# Mutating an antibody Fv against a HicB family protein

The target was a HicB family protein from Actinomycetes: MSMNTSVIVNHYSYRVQWSAEDGEYVGTCAELPGLSWLDESPAKTLNGIQKVAGEAVADMEANGGKIPEPYGPLFV

The starting binder was an antibody Fv: VH: QVQLVQSGAEVKKPGASVKVSCKASGYDFEKSIMHWVRQAPGQGLEWMGYIFVEDGDTKYNEKFKGKATMTSDTSASTAYMELSSLRSDDTAVYYCARYSYEDGGWFAYWGQGTTVTVSS VL: DIVMTQSPSTLSASVGDRVTITCKASQSISKNLAWYQQKPGKAPKLLISDANNLQSGVPSRFSGSGSGTEFTLTISSLQPDDFATYFCQQNKSRSATFGQGTKLEIK

The two are predicted to dock like this:
């Protein structure tokens, strides 16, 4: 129960897209729409946005904030 | 409350190395990302790089590759930044800093700074 | 890389003045910009996030505006505590880039 935040973050919906404007890949997380991560490859971008989501959720938990539920397979 | 407390000022000769520490408290240090920022005398702020504390993965500003080495010790809740082969133009204040995500991810938490002086 | 250019480098003003500091990005950063205040011997303090979001505890005389490539920080009625150096910072990439700073001095 107490270490559930890593599992929750791993269940979030991530997107990695090429950004011609930035010349890098952009990672985003649907459940945390204010977050992004830019990196040079799709793999690095996915790793980065997942790490940032983990840090953000840890902050929300520490401040008594509500952690978003994963959207799951119905997300498109 | 989130606190970042850095090691004290250092005076070094050219060619030496220095290791600055940043002790964190008030948050889950293992799940965090620690950034380092340099400020030369009378100059602006310059991002040096970060470390993902959980797995030790790092990214460096190209300017500091080979100069700076970032590490962490989760058991001590402490991040480290080591500068090698010091030159006089490495004289600066070095900050550790961490994002807050309440407002979209910005440097809300800073250490007090560590002055490194490199002189003959 | 995204280059952030501030103007002016130094601004002399009196208590009660309205002051404006400008930051330009070399490419669009949308609203991914923050403003920091730094006093001598102290670490920077975050004032404004996402171009115009005032941080908790920051006086309402501070405001930010802009999007894309041009951004401003405005202090509507300058107070003695506001004499400091101000930096902008882009966060569109985690390889963060700061402006060179604007020193706000007492006239």
């Amino acid at each position: 129960m107490s270490m559930n935040t890593s599992v929750i973050v791993n269940h979030y919906s991530y997107r990695v897209q090429w950004s011609a404007e930035d010349g890098e890949y952009v990672g985003t997380c649907a459940e945390l729409p204010g977050l992004s991560w830019l990196d040079e490859s799709p793999a690095k971008t996915l790793n980065g946005i997942q790490k940032v989501a983990g840090e953000a959720v840890a902050d929300m938990e520490a401040n008594g904030g509500k952690i978003p539920e994963p959207y799951g397979p119905l997300f498109v | 409350q989130v606190q970042l407390v850095q090691s004290g000022a250092e005076v070094k000769k050219p060619g030496a190395s220095v290791k600055v520490s940043c002790k964190a408290s008030g948050y889950d240090f293992e799940k965090s990302i620690m950034h380092w920022v340099r400020q030369a005398p009378g100059q602006g702020l310059e991002w040096m790089g970060y470390i993902f504390v959980e797995d030790g993965d790092t990214k460096y500003n190209e300017k500091f590759k080979g100069k700076a080495t970032m590490t962490s010790d989760t058991s001590a809740s402490t991040a480290y930044m080591e500068l090698s082969s010091l030159r006089s133009d490495d004289t600066a204040v070095y900050y550790c800093a961490r994002y807050s995500y309440e407002d979209g991810g910005w440097f809300a938490y800073w250490g007090q700074g560590t002055t490194v002086t490199v002189s003959s | 890389d995204i280059v952030m250019t501030q103007s002016p480098s130094t601004l002399s003003a009196s208590v009660g003045d309205r002051v404006t500091i400008t930051c330009k990005a070399s490419q669009s950063i949308s609203k991914n910009l923050a403003w920091y205040q730094q006093k001598p011997g102290k670490a920077p303090k975050l004032l404004i996030s996402d171009a115009n979001n005032l941080q908790s505890g920051v006086p309402s005389r501070f405001s930010g505006s802009g999007s894309g490539t041009e951004f401003t920080l405005t202090i509507s009625s300058l107070q003695p505590d506001d004499f400091a150096t101000y930096f902008c910072q882009q966060n569109k990439s985690r390889s963060a880039t700061f402006g060179q700073g604007t020193k706000l001095e007492i006239k």

Numbering is sequential along each chain; binder residues are marked VH or VL, and unmarked residues belong to the target. The site spanned a helix bearing K51, E55 and D59, a strand bearing W37, and an acidic loop around E21. VH covered the helix, VL reached the loop, and both touched W37. All structures and outcomes here were computed, and none was confirmed by experiment.

## VH E54D and VH D55Q

Both original CDR-H2 residues formed salt bridges with K51. Introducing the two mutations decreased predicted affinity relative to the starting design, which remained the current lead.

VH D54 kept its bridge, but VH Q55 hydrogen-bonded to N47 instead, and VH K31 lost a hydrogen bond to S6. Removing a charge beside K51 was a plausible cause, though neither mutation was tested alone.

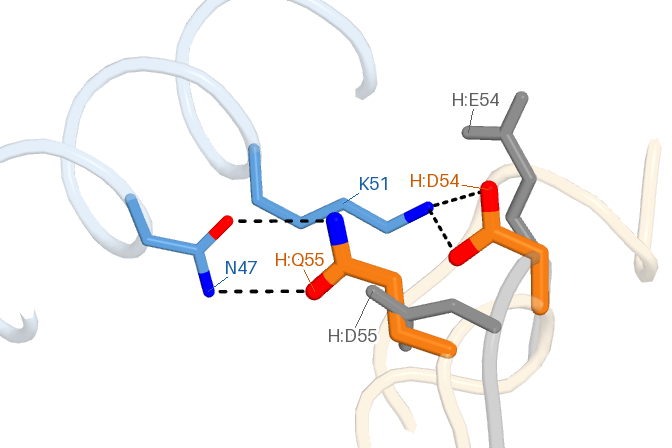
VH E54D and VH D55Q are shown with old side chains in gray, new ones in orange, and target N47 and K51 in blue. In every panel, a dashed line is a polar contact in that particular model; the discussion ignores those that don't recur across predictions.

## VH S32K, VH S100T and VL K92F

VH S32 rested against E55, VH S100 grazed D59, and VL K92 formed a salt bridge with E21. What these mutations produced was much weaker predicted binding.

The mutant could not be placed reliably on the target. Crowding near E55 or losing the VL charge might have contributed.

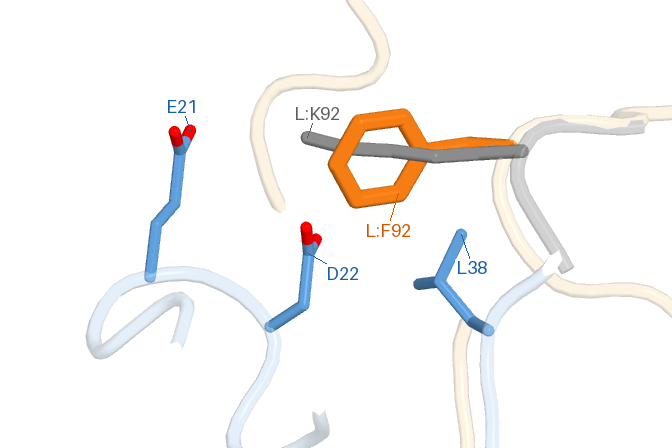
VL K92F is overlaid on the earlier design's pose, beside target E21, D22 and L38.

## VH S32N

Here only the CDR-H1 serine lying against E55 changed. Seemingly, this mutant's modelled affinity was lower than that of the current lead.

No dependable binding geometry emerged, but the single substitution suggested that a small side chain fitted best this close to the helix.

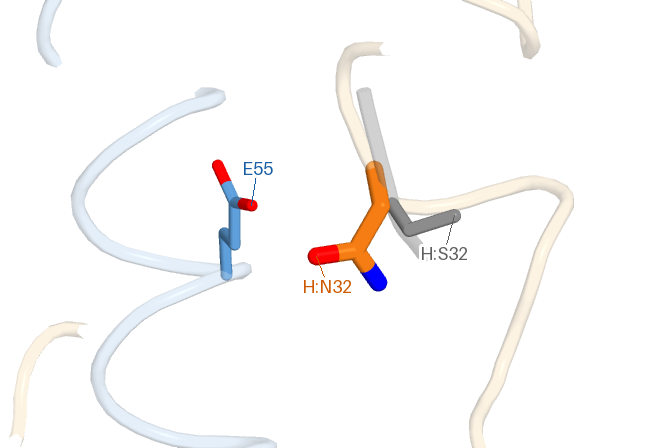
VH S32N is shown beside target E55.

## VH S32P and VH Y101A

VH S32 touched E55, while VH Y101 in CDR-H3 lay against L35, V52, E55 and A56, hydrogen-bonding to E55 and, through its backbone, to D59. Predicted binding by this mutant trailed far behind that of the current lead.

Its placement was uncertain. Alanine probably left the ring's largely nonpolar patch uncovered, and proline may have distorted CDR-H1.

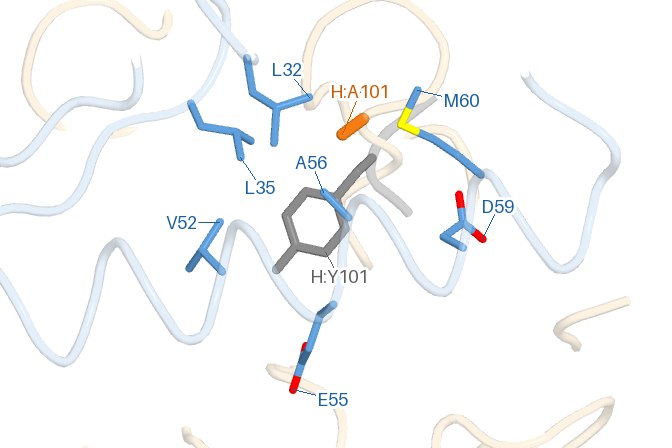
VH Y101A is shown among target residues including L35, V52, E55, A56 and D59.

## VH F52I, VH Y101F and VL R94M

VH F52 contacted W37, G48 and K51, VH Y101 sat between L35 and the helix, and VL R94 leaned on W37. Introducing the three mutations sharply decreased predicted affinity.

There was no trustworthy complex to inspect. Two partners of W37 had changed together, which may have mattered, but no single mutation could be blamed.

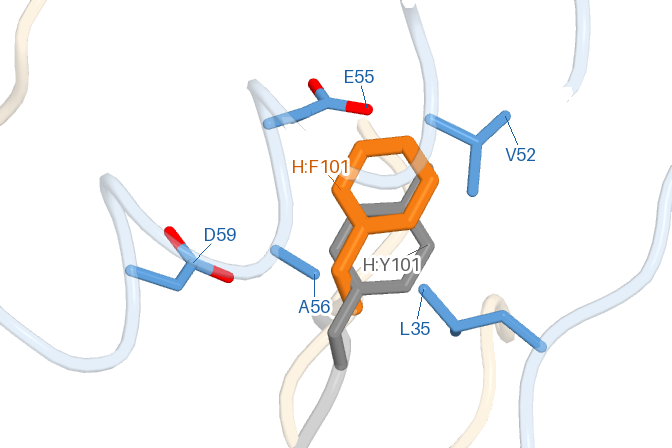
VH Y101F is superimposed on the earlier design's pose, with target L35, V52, E55, A56 and D59.

## VH E102S and VL N91Q

VH E102 only brushed N63, and VL N91 made no consistent contact. What this pair produced was essentially unaltered predicted binding, so the starting design stayed the current lead.

VH S102 skimmed D59 and N63, and VL Q91 still had no regular partner. Both positions seemed peripheral.

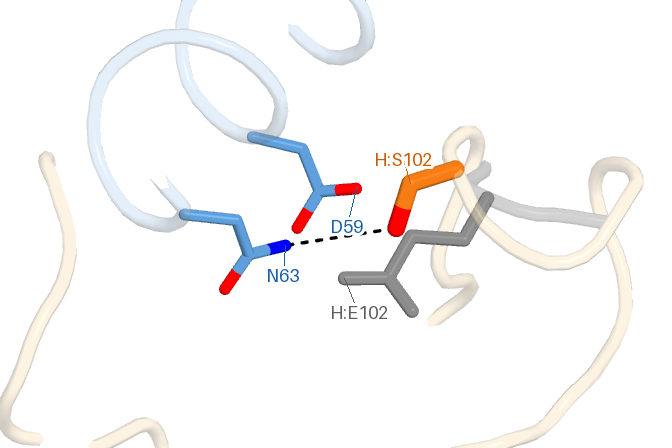
VH E102S is shown near target D59 and N63.

## VH I33K

VH I33 in CDR-H1 packed against W37, V52 and E55, with a backbone hydrogen bond to E55. Compared with the current lead, the mutant appeared to have far higher modelled affinity, and it became the current lead.

VH K33 gave up the W37 and V52 contacts but kept those with E55 and added a salt bridge to it. Lysine probably suited this spot because its long aliphatic stem could pack while its tip paired with the carboxylate.

The effects spread. VH D57 replaced VH E54 as a partner of K51, VH Y109 hydrogen-bonded to N63, and VL R94 settled against D39. Meanwhile, VH R98 lost its bridge to E55, and VL K92 its bridge to E21.

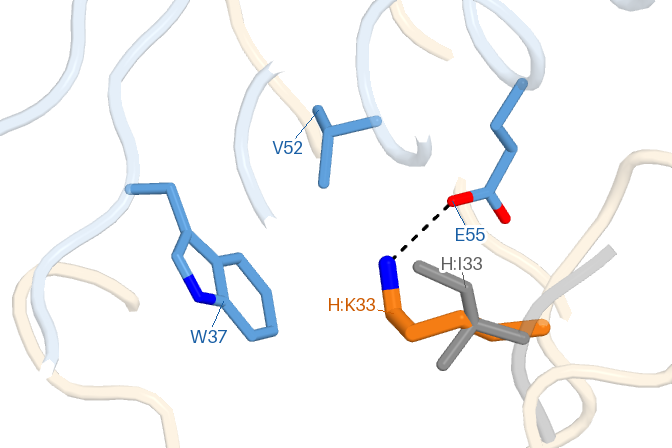
VH I33K is shown with target W37, V52 and E55.

## VH D57Y and VH S100G

VH D57 in CDR-H2 now bridged to K51, and VH S100 hydrogen-bonded to D59. Predicted binding by the double mutant fell far short of the current lead's.

No reliable pose was found. Tyrosine removed a charge and glycine may have loosened CDR-H3; either could have been costly.

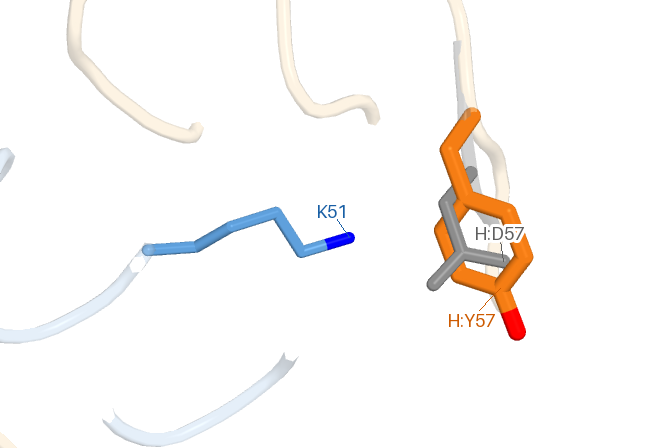
VH D57Y is laid onto the earlier design's pose, next to target K51.

## VH K33I, VH Y101F and VL R94M

VH K33 paired with E55, and VH Y101 covered L35 and the helix. VL R94 formed salt bridges with E24 and D39, packed against W37 and D39, and hydrogen-bonded to the L38 backbone. Introducing these mutations greatly decreased predicted affinity.

The binding geometry was unresolved. Reverting VH K33 undid a large gain and probably explained part of the loss.

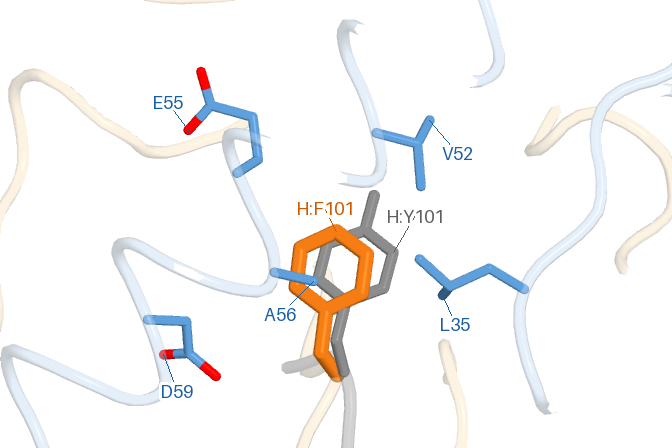
VH Y101F is shown against target L35, V52, E55, A56 and D59.

## VH F52I, VH D103N and VL K92R

VH F52 lay against W37 and K51, VH D103 had no lasting contact, and VL K92 now bridged to D22. What the combination produced was far weaker computed binding.

Without a credible pose, contacts could not explain this. Exchanging a flat ring for branched isoleucine was the largest change in shape, making VH F52I a suspect.

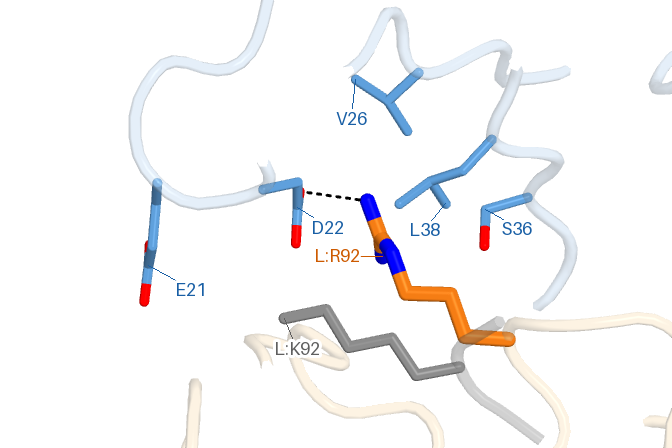
VL K92R is shown near target residues including E21, D22 and L38.

## VL R94M

This mutation isolated the CDR-L3 arginine that engaged E24, W37, L38 and D39. Its modelled affinity came out far lower than the current lead's.

The mutant had no well-defined placement. Methionine offers a long side chain but no charge or hydrogen-bond donors, so arginine's polar interactions with the strands were probably what mattered.

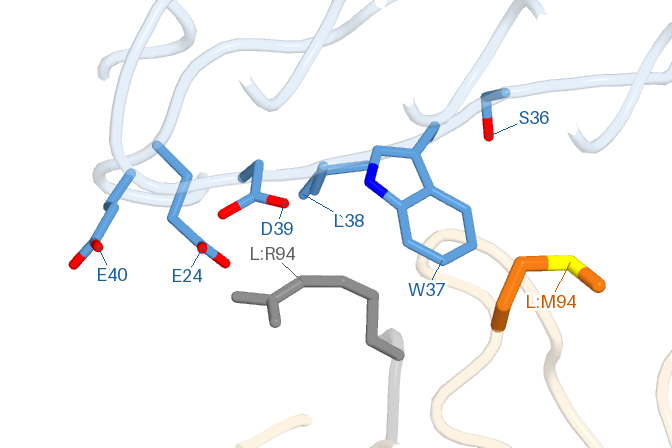
VL R94M is shown with target residues including E24, W37, L38 and D39.

## VH F52W and VH Y99M

VH F52 contacted W37 and K51, whereas VH Y99 scarcely reached D59. Predicted binding by this mutant resembled that of the current lead, and neither mutation was kept.

VH W52 retained both contacts and added V52 and E55, while VH M99 stayed marginal. A larger aromatic ring apparently fitted, but extra contacts brought this pair no net benefit.

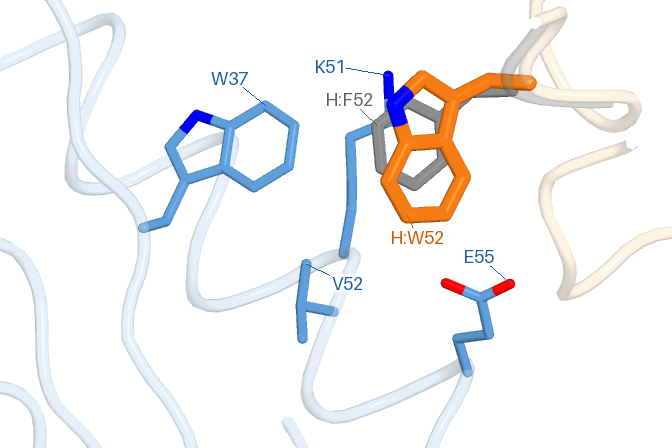
VH F52W is shown with target W37, K51, V52 and E55.

## VH D57T

VH D57 formed a salt bridge with K51. Introducing threonine alone greatly decreased predicted affinity.

No convincing complex emerged. Since both threonine and the much larger tyrosine had accompanied steep losses, the missing negative charge was a likelier cause than bulk.

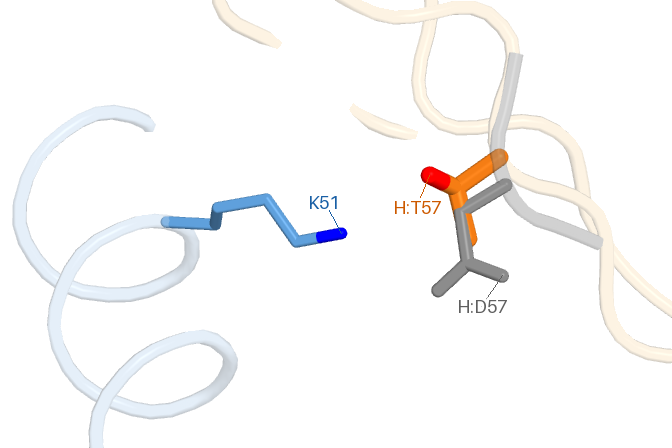
VH D57T is overlaid on the earlier design's pose, beside target K51.

## VH F52I and VH Y101F

VH F52 packed against W37 and K51, while VH Y101 covered L35 and the helix and hydrogen-bonded to E55 and D59. What these two mutations produced was much weaker predicted binding.

The pose was again uncertain. Every mutant carrying VH F52I had fared badly, suggesting a need for an aromatic ring there, although that mutation was never isolated.

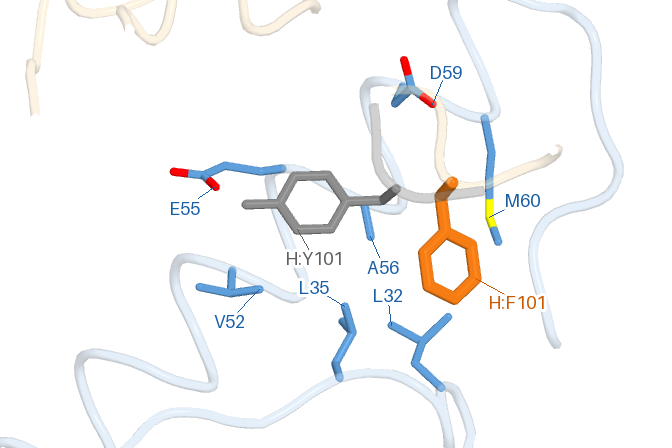
VH Y101F is shown amid target residues including L35, V52, E55, A56 and D59.

## VH Y101F and VL K92R

VH Y101 contacted L35, V52, E55, A56 and D59, and VL K92 bridged to D22. Seemingly, this mutant's modelled affinity was higher than the current lead's, and both mutations were carried forward.

VH F101 lost the hydrogen bond to E55 but still packed against E55, A56 and D59 and kept its backbone bond to D59. VL R92 held the D22 bridge and added packing against L38. Elsewhere, VH K33 reached W37, and VH Y109 lost its bond to N63.

The added packing may have helped, though the credit could not be divided. The tyrosine hydroxyl was evidently dispensable here, which pointed to the accompanying mutations in the earlier losses involving VH Y101F or VL K92R.

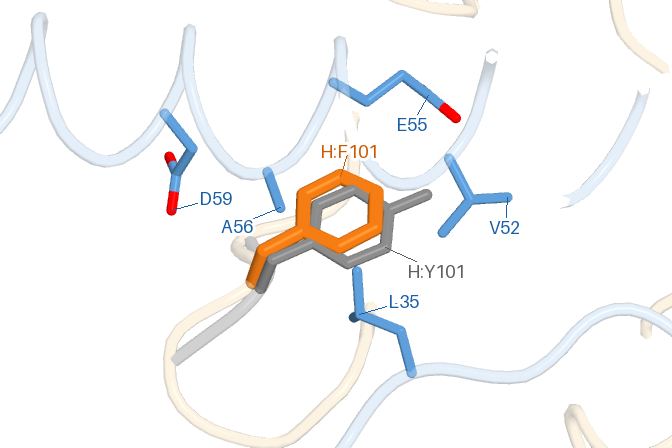
VH Y101F is shown beside target L35, V52, E55, A56 and D59.

## VH S100K, VH D103N and VL S30R

VH S100 now only grazed D59, and neither VH D103 nor VL S30 in CDR-L1 touched the target consistently. Predicted binding by this mutant surpassed that of the current lead, and all three mutations were kept.

VL R30 formed salt bridges with E21 and D22, whereas VH K100 merely brushed D59 and N63, and VH N103 skimmed G34 and L35. The new bridges were the most visible explanation, but all three mutations made the binder more positive against an acidic site, and any could have contributed.

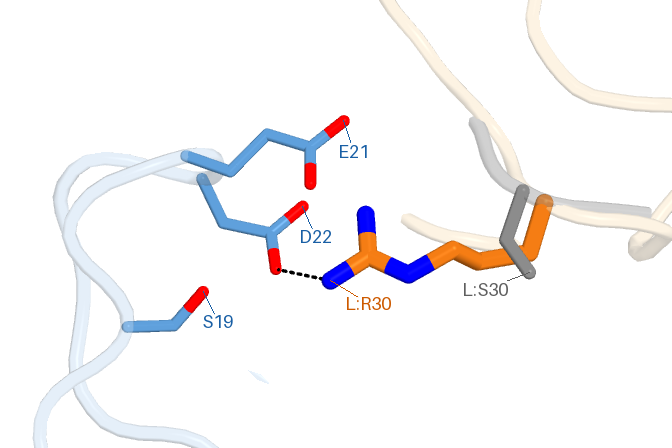
VL S30R is shown with target S19, E21 and D22.

## The final design and what the target wants

The best design carried VH I33K, S100K, Y101F and D103N with VL S30R and K92R: VH: QVQLVQSGAEVKKPGASVKVSCKASGYDFEKSKMHWVRQAPGQGLEWMGYIFVEDGDTKYNEKFKGKATMTSDTSASTAYMELSSLRSDDTAVYYCARYKFENGGWFAYWGQGTTVTVSS VL: DIVMTQSPSTLSASVGDRVTITCKASQSIRKNLAWYQQKPGKAPKLLISDANNLQSGVPSRFSGSGSGTEFTLTISSLQPDDFATYFCQQNRSRSATFGQGTKLEIK

Its interface was confidently modelled, and its predicted binding was far better than the starting design's.

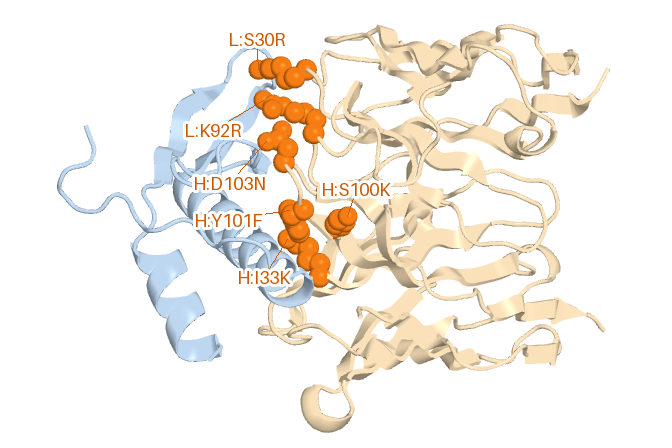
The whole final complex is shown with the target pale blue, the binder pale orange, and side chains that differ from the start as orange spheres.

The predictions favored long, positive side chains facing the target's carboxylates. The clearest cases were VH K33 at E55 and VL R94 at E24 and D39, each supported by a single mutation. VL R30 and VL R92 at the acidic loop were supported only in combinations, and VH R98 at D59 only by its contacts. K51 called for the opposite charge, supplied by VH D57 and, less certainly, VH D55.

Among these charges, the predictions favored aromatic packing: phenylalanine or tryptophan at VH 52, and phenylalanine or tyrosine at VH 101, with the untested VH Y50 against W37. They argued against neutralizing VH D57 or VL R94, against enlarging VH S32 and, on the evidence of combined mutations only, against removing the ring at VH 52 or VH 101.